# Shaping a nanobody against tubulin-specific chaperone A

The target is tubulin-specific chaperone A from *Araneus ventricosus*.

Target sequence: MPVDSKLLKKQRKSFRTSFTVCAKKIEDELIKKAPQLNKLSILKSQIRDKFARLETCQAEISNLILKVEDAEQAYEEDFLSAEKYRDNYIELCSQIEQMCLKDSSTKDLSEKRI

Starting nanobody, numbered sequentially along the chain: EVQLVESGGGLVQPGGSLRLSCAASGFRIGRASFSWVRQAPGKGLEWIGRIDSRGTTDYNPSLESLVTISRDNSKNTLYLQMNSLRAEDTATYYCARTYMFFPDPDDFFGYYWGQGTTVTVSS

This is the structural model for those sequences.
């Protein structure tokens, strides 16, 4: 049975909220003077899972939009909206990775001192 | 703890310029994004603009020619430069932390607000 586009958009709203809550937790941790790397690692795994579910739902919505005649403007608007979540996900993951590299360098210097 | 403290407000003549400061404490601003917001007496909140951790700015189109937002990470401070001030620019001005990559425009107002600094434009 095809899923109603209203129902899919309601699901997408929930997945976007779940993603956003996790994204905010990552940003709050990253701004601390001493971010906990184990916490960031867990949050990264969580946001990856939430992003995957969101993208699955987004793909279904995109396919439904494209089935309508003269859908180009509606598709483009929806695509640009979805791109904000993709950009946010990539940037947060990149910042976590950079934090891990920076902490590894700091630990090496600290361990060198007697 | 995490604090933002605005300063530099006061009385200024029409046509004048003013630079407001927002000093952060309890965290380093280098990984954070911020907005400037104002509220005229008896009015709603008005978003002025934002600056992200890379220094990229985005402004309210109606104010873009009059304001400049900047950051100095070494001083842990944000700035709002305002030029060609008019009576309608009389307001309390706030800085607030935002999320850098939040897609909802309503989140441009942010959270962790300072107490505000009052600007009065009067002859």

All structures and binding outcomes here are computed by a model, and none is measured.

## The CDR3 loop

Q: What happens with aspartate in place of the binder's Phe101, which rests on target Asn88, and tyrosine in place of Phe102, which lies against target Thr20 and Lys24?

A: Computed binding goes down sharply, and the starting design remains the running best. The model cannot place the variant reliably. Putting a charge at a packing position may be costly, but this trial cannot separate the two replacements.

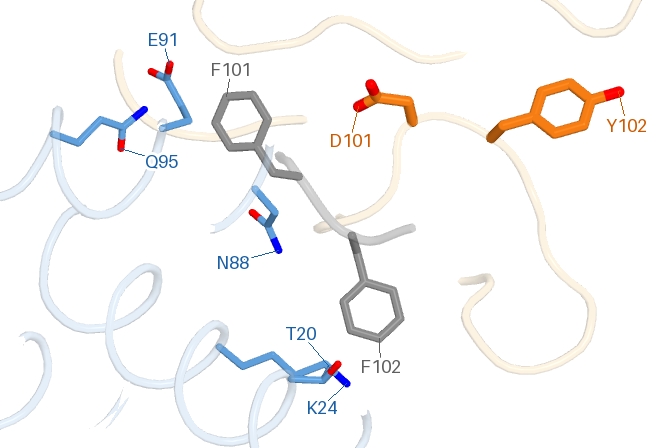
Aspartate and tyrosine in place of Phe101 and Phe102 near target Thr20, Lys24 and Asn88, with old side chains gray, new ones orange and target residues blue. Here and below, any dashes link polar atoms that lie close in one sampled model; the text follows the consensus of the predictions, so the two can differ.

Q: The binder's Phe109 has no stable contact with the target. What does glycine in its place do?

A: The variant comes out behind in the prediction, with an uncertain binding position. Glycine may loosen the loop in this particular design, though the contacts offer no explanation.

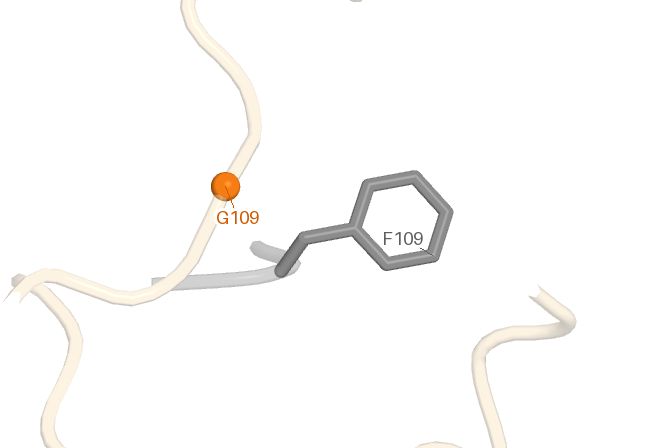
Glycine in place of Phe109, with no target residue close enough to draw.

Q: How does histidine fare in place of Phe101, the ring against target Asn88?

A: Computed binding goes down, and no dependable complex emerges. Histidine is aromatic but smaller and more polar, which suggests that this spot prefers a hydrophobic ring.

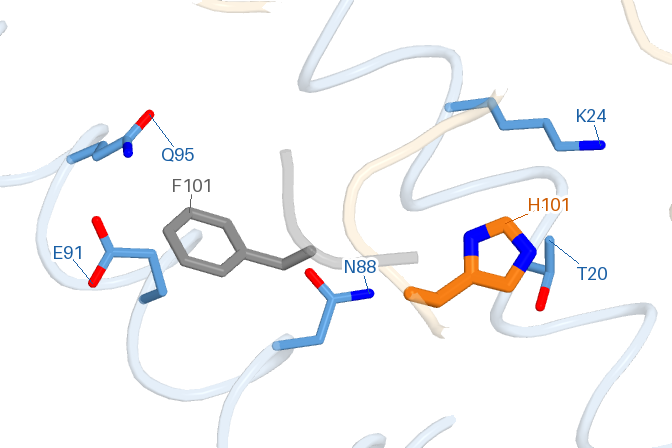
Histidine in place of Phe101, with target Asn88, Glu91 and Gln95.

Q: The binder's Tyr99 lies across target Lys24, Glu27 and Asp28, and hydrogen-bonds to that aspartate. What about glutamine in its place?

A: It comes out far behind in the prediction, without a settled pose. Glutamine can form hydrogen bonds, but probably cannot cover the helix as a broad ring does.

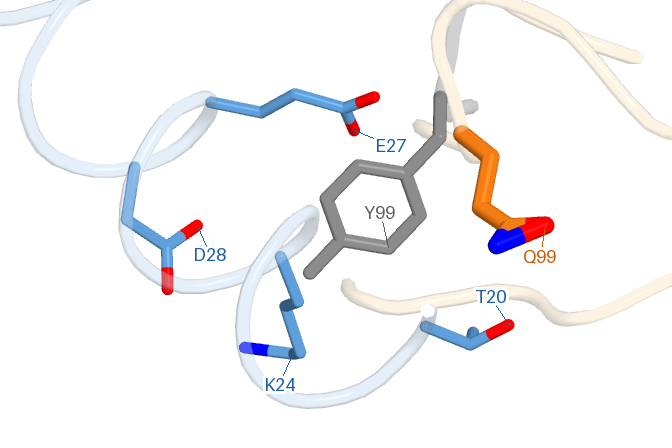
Glutamine in place of Tyr99, with target Lys24, Glu27 and Asp28.

Q: What follows from leucine in place of Met100, whose backbone hydrogen-bonds to target Glu27?

A: Computed binding drops, and the nanobody's placement becomes unclear. Leucine offers the same backbone, so its branched side chain may fit less easily than flexible methionine.

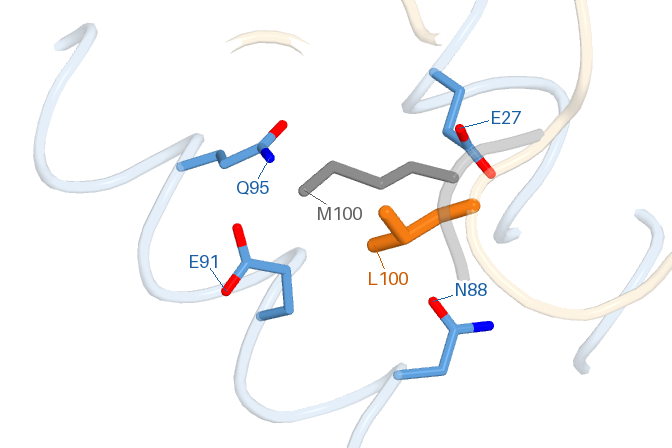
Leucine in place of Met100, with target Glu27, Asn88 and Glu91.

Q: The binder's Arg97 forms a salt bridge with target Asp28 and leans on target Ile31. What does serine in its place do?

A: Computed binding goes down steeply. The model finds no convincing arrangement, plausibly because short, neutral serine supplies neither arginine's reach nor its charge.

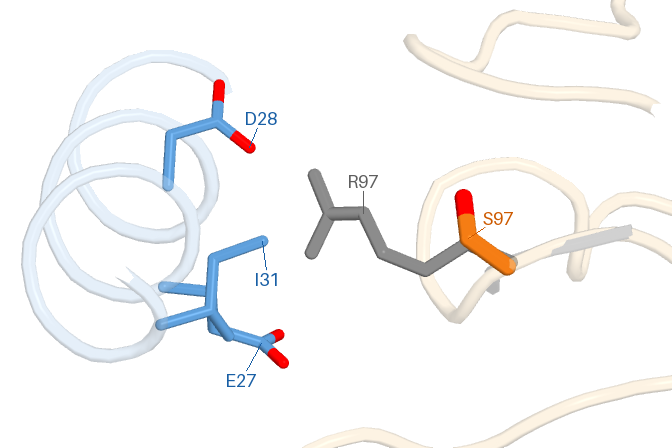
Serine in place of Arg97, with target Glu27, Asp28 and Ile31.

Q: What about aspartate in place of Tyr99, the ring spanning target Lys24, Glu27 and Asp28?

A: The prediction puts it far behind and yields no reliable pose. Like glutamine, aspartate gives up the ring, and the two acidic target residues may also repel it.

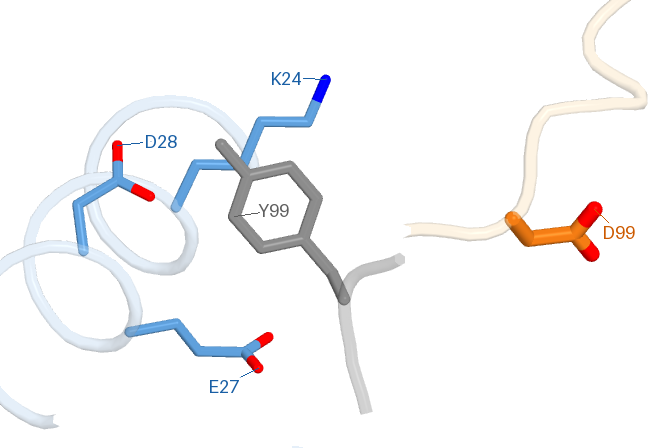
Aspartate in place of Tyr99, with target Lys24, Glu27 and Asp28.

## Around target Ile31

Q: In CDR1, the binder's Arg28 only grazes target Ile31. What happens with aspartate in its place?

A: Computed binding stays about level, and the replacement is not kept. Aspartate grazes the same residue, while binder Pro103 loses contact with target Tyr85. The charge at this position seems to matter little here.

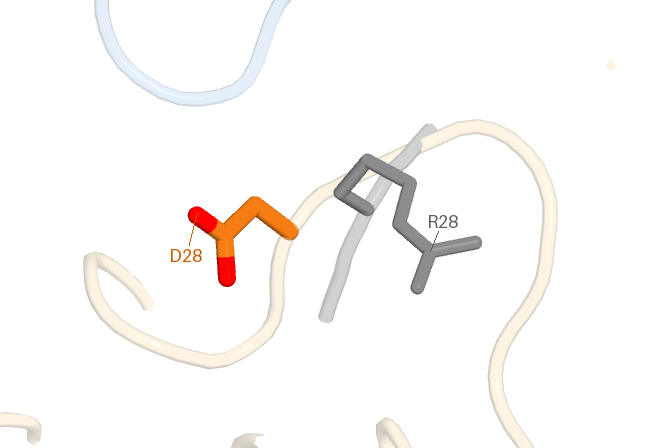
Aspartate in place of Arg28, with no target residue close enough to draw.

Q: How does histidine do in place of Arg97, the partner of target Asp28 and Ile31?

A: It comes out behind the starting design in the prediction, and its docking is uncertain. Shorter than arginine and mostly neutral, histidine probably shares some of serine's limitations.

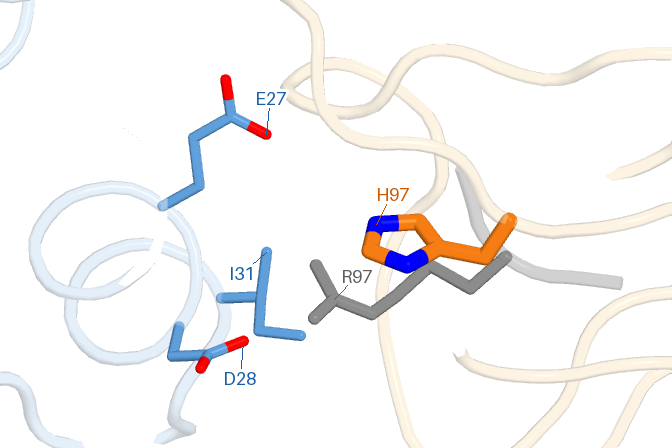
Histidine in place of Arg97, with target Glu27, Asp28 and Ile31.

## CDR2 and CDR3 along the helices

Q: The binder's Ser53 brushes target Gln95, and its Phe102 sits against target Thr20 and Lys24. What comes of histidine in place of Ser53 together with isoleucine in place of Phe102?

A: Computed binding goes up, making this the running best. His53 hydrogen-bonds to target Glu91 and Gln95, while Ile102 has no lasting contact. Binder Arg54 also gains a salt bridge with target Glu91, and Phe101 reaches target Tyr85. The added polar contacts are a plausible cause, but neither replacement is tested alone.

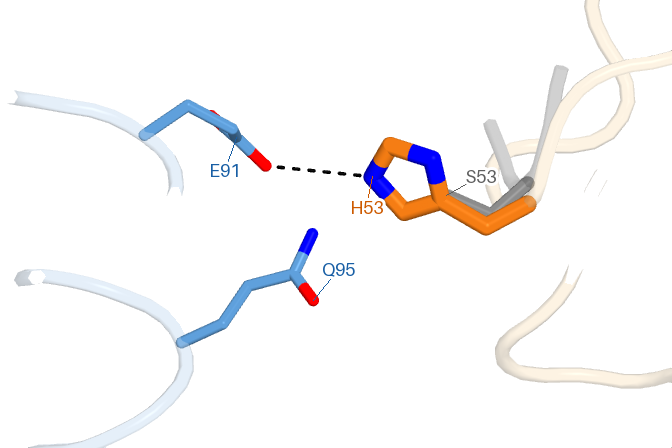
Histidine in place of Ser53, with target Glu91 and Gln95.

Q: In this new running best, Phe109 still has no regular target partner. What does glycine in its place do now?

A: The prediction is essentially unchanged, so phenylalanine stays. Glycine finds no partner either, and a backbone hydrogen bond between binder Arg28 and target Ile31 disappears. The cost of this replacement apparently depends on the rest of the binder.

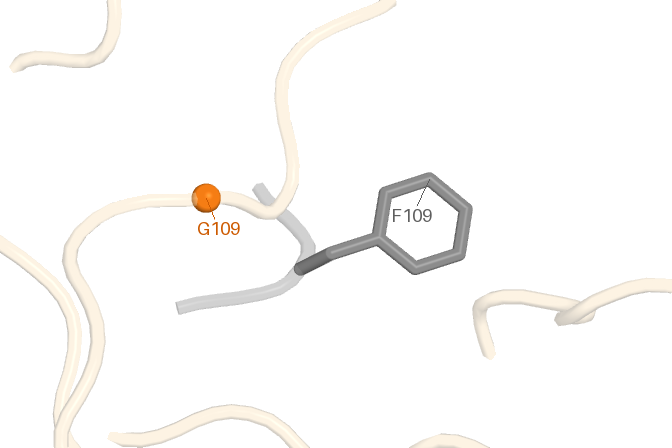
Glycine in place of Phe109, with no target residue in drawing range.

Q: What about tyrosine in place of Arg97, which meets target Asp28 and Ile31, plus asparagine in place of Phe101, which now nestles against target Lys84, Tyr85 and Asn88?

A: Computed binding falls a long way, leaving no trustworthy pose. A positive charge and a hydrophobic ring vanish from separate patches, and either loss or both could be responsible.

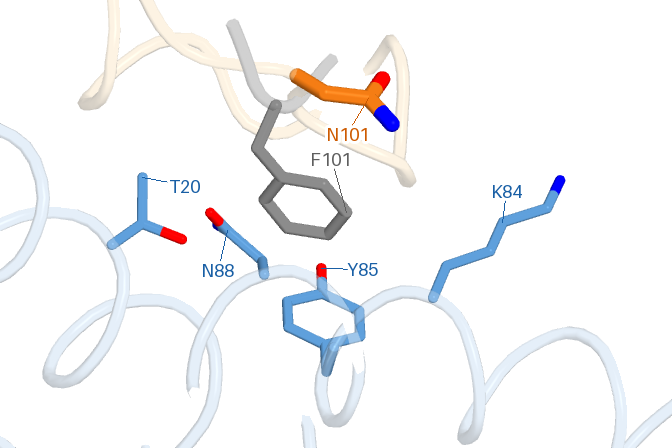
Asparagine in place of Phe101, with target Lys84, Tyr85 and Asn88.

## The CDR1 loop

Q: The binder's Phe27 rests on target Ile31. How does tryptophan fare in its place?

A: The two come out about even in the prediction, and phenylalanine stays. Tryptophan rests on the same isoleucine, so its larger ring system seems to add little.

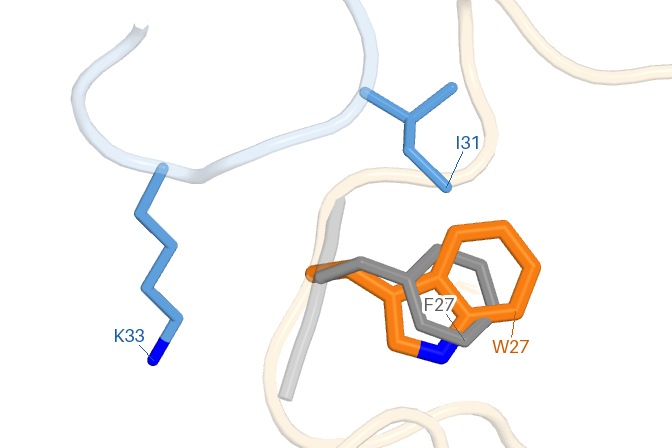
Tryptophan in place of Phe27, with target Ile31 and Lys33.

Q: The binder's Arg31 presses against target Leu30, Ile31 and Met99, close to the positive charge of target Lys102. What happens with leucine in its place?

A: Computed binding goes up greatly, and this becomes the running best. Leu31 only skims target Glu27, Leu30 and Gln95, while binder Arg28 settles against target Ile31 and Lys32. Binder Arg97 loses its salt bridge to target Asp28, and Met100 its contact with target Glu91. Relief from charge repulsion, and perhaps from crowding, probably outweighs those losses.

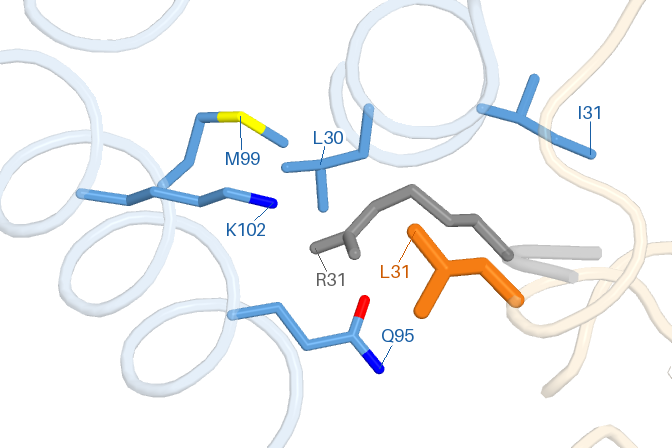
Leucine in place of Arg31, with target Leu30, Ile31, Met99 and Lys102.

Q: What about tryptophan in place of that Leu31, with its light touch on target Glu27, Leu30 and Gln95?

A: Tryptophan comes out behind in the prediction, so leucine stays. It packs against target Ile31, Gln95 and Met99, and binder Met100 regains target Glu91. These extra contacts do not explain the decline, though a bulky residue may make the loop harder to seat.

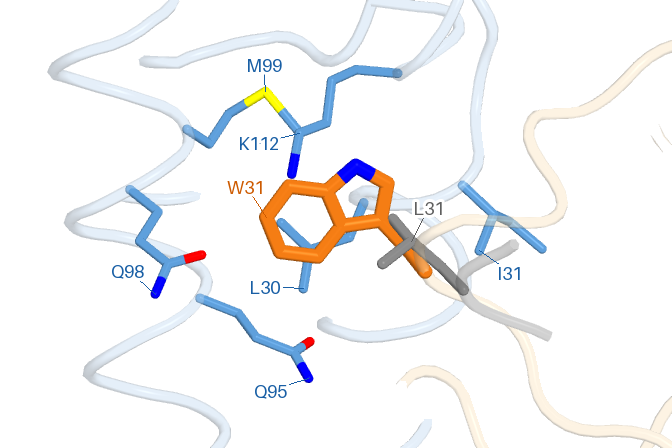
Tryptophan in place of Leu31, with target Ile31, Gln95 and Met99.

## The loops facing the target helix from Lys24 to Ile31

Q: The binder's Asp107 forms a salt bridge with target Lys24. What does serine in its place do?

A: Computed binding goes down heavily. Serine makes no consistent target contact, which suggests that the charge pair is an important anchor for CDR3.

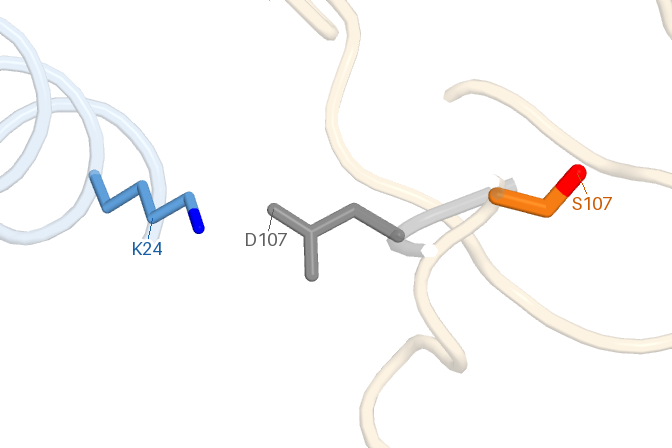
Serine in place of Asp107, with target Lys24.

Q: The binder's Met100 lies against target Glu27 and Leu92, with a backbone hydrogen bond to that glutamate. What about aspartate in its place?

A: The variant lands far behind in the prediction. The backbone bond survives, and binder Phe101 even adds contact with target Phe19 and a backbone bond to target Glu27. However, aspartate puts a negative charge beside that glutamate, and repulsion plus lost packing probably dominates.

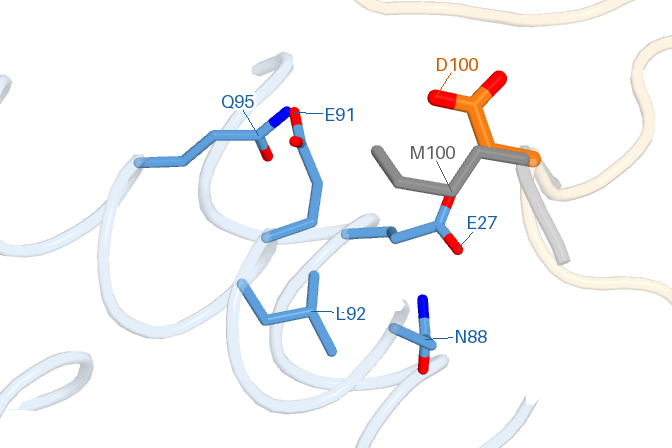
Aspartate in place of Met100, with target Glu27, Glu91 and Leu92.

Q: In CDR1, the binder's Ile29 makes no sustained target contact. What happens with phenylalanine in its place?

A: It comes out ahead in the prediction and is kept. Phe29 has no sustained target contact either, so direct contacts cannot explain the gain. It may help shape the loop from within the nanobody.

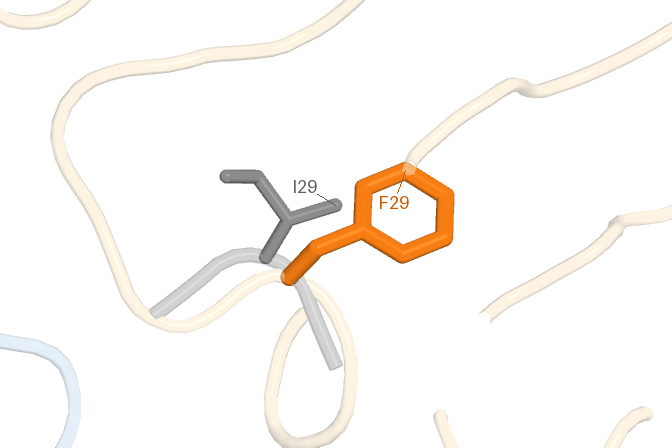
Phenylalanine in place of Ile29, with no target residue close enough to draw.

## The whole interface

The best design overall carries Phe29, Leu31, His53 and Ile102. Its computed binding is far above that of the starting design, and the model is confident in its interface.

Final sequence: EVQLVESGGGLVQPGGSLRLSCAASGFRFGLASFSWVRQAPGKGLEWIGRIDHRGTTDYNPSLESLVTISRDNSKNTLYLQMNSLRAEDTATYYCARTYMFIPDPDDFFGYYWGQGTTVTVSS

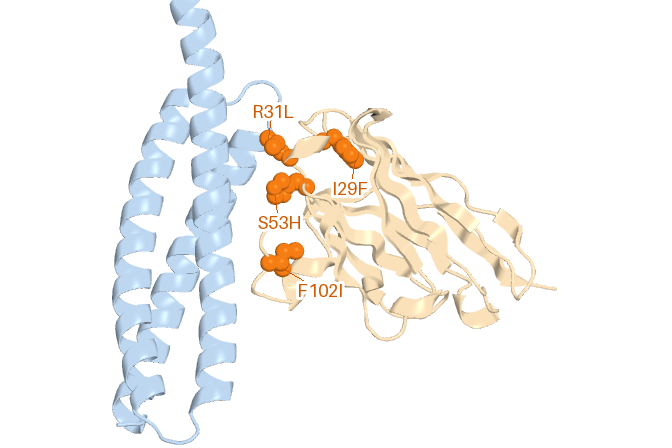
The final complex, with the target pale blue, the binder pale orange and side chains that differ from the start as orange spheres.

The predictions favor an interface built on the binder's CDR3. They prefer tyrosine at 99 to cover target Lys24, Glu27 and Asp28, flexible methionine at 100 between target Glu27 and Leu92, and a hydrophobic ring at 101 against target Lys84, Tyr85 and Asn88. Position 107 favors an acid to pair with target Lys24. Arginine leads the residues tried at 97, although the final model keeps only its packing against target Ile31.

Around this core, the binder's Phe27, Arg28 and Ala32 gather on target Ile31, while His53 and Arg54 give target Glu91 a hydrogen bond and a salt bridge. In CDR1, the predictions also favor phenylalanine at 29 and a moderately sized, uncharged side chain at 31.

They disfavor acids at binder positions 99 and 100, smaller polar residues at 97, 99 and 101, loss of the charge at 107, and arginine or tryptophan at 31.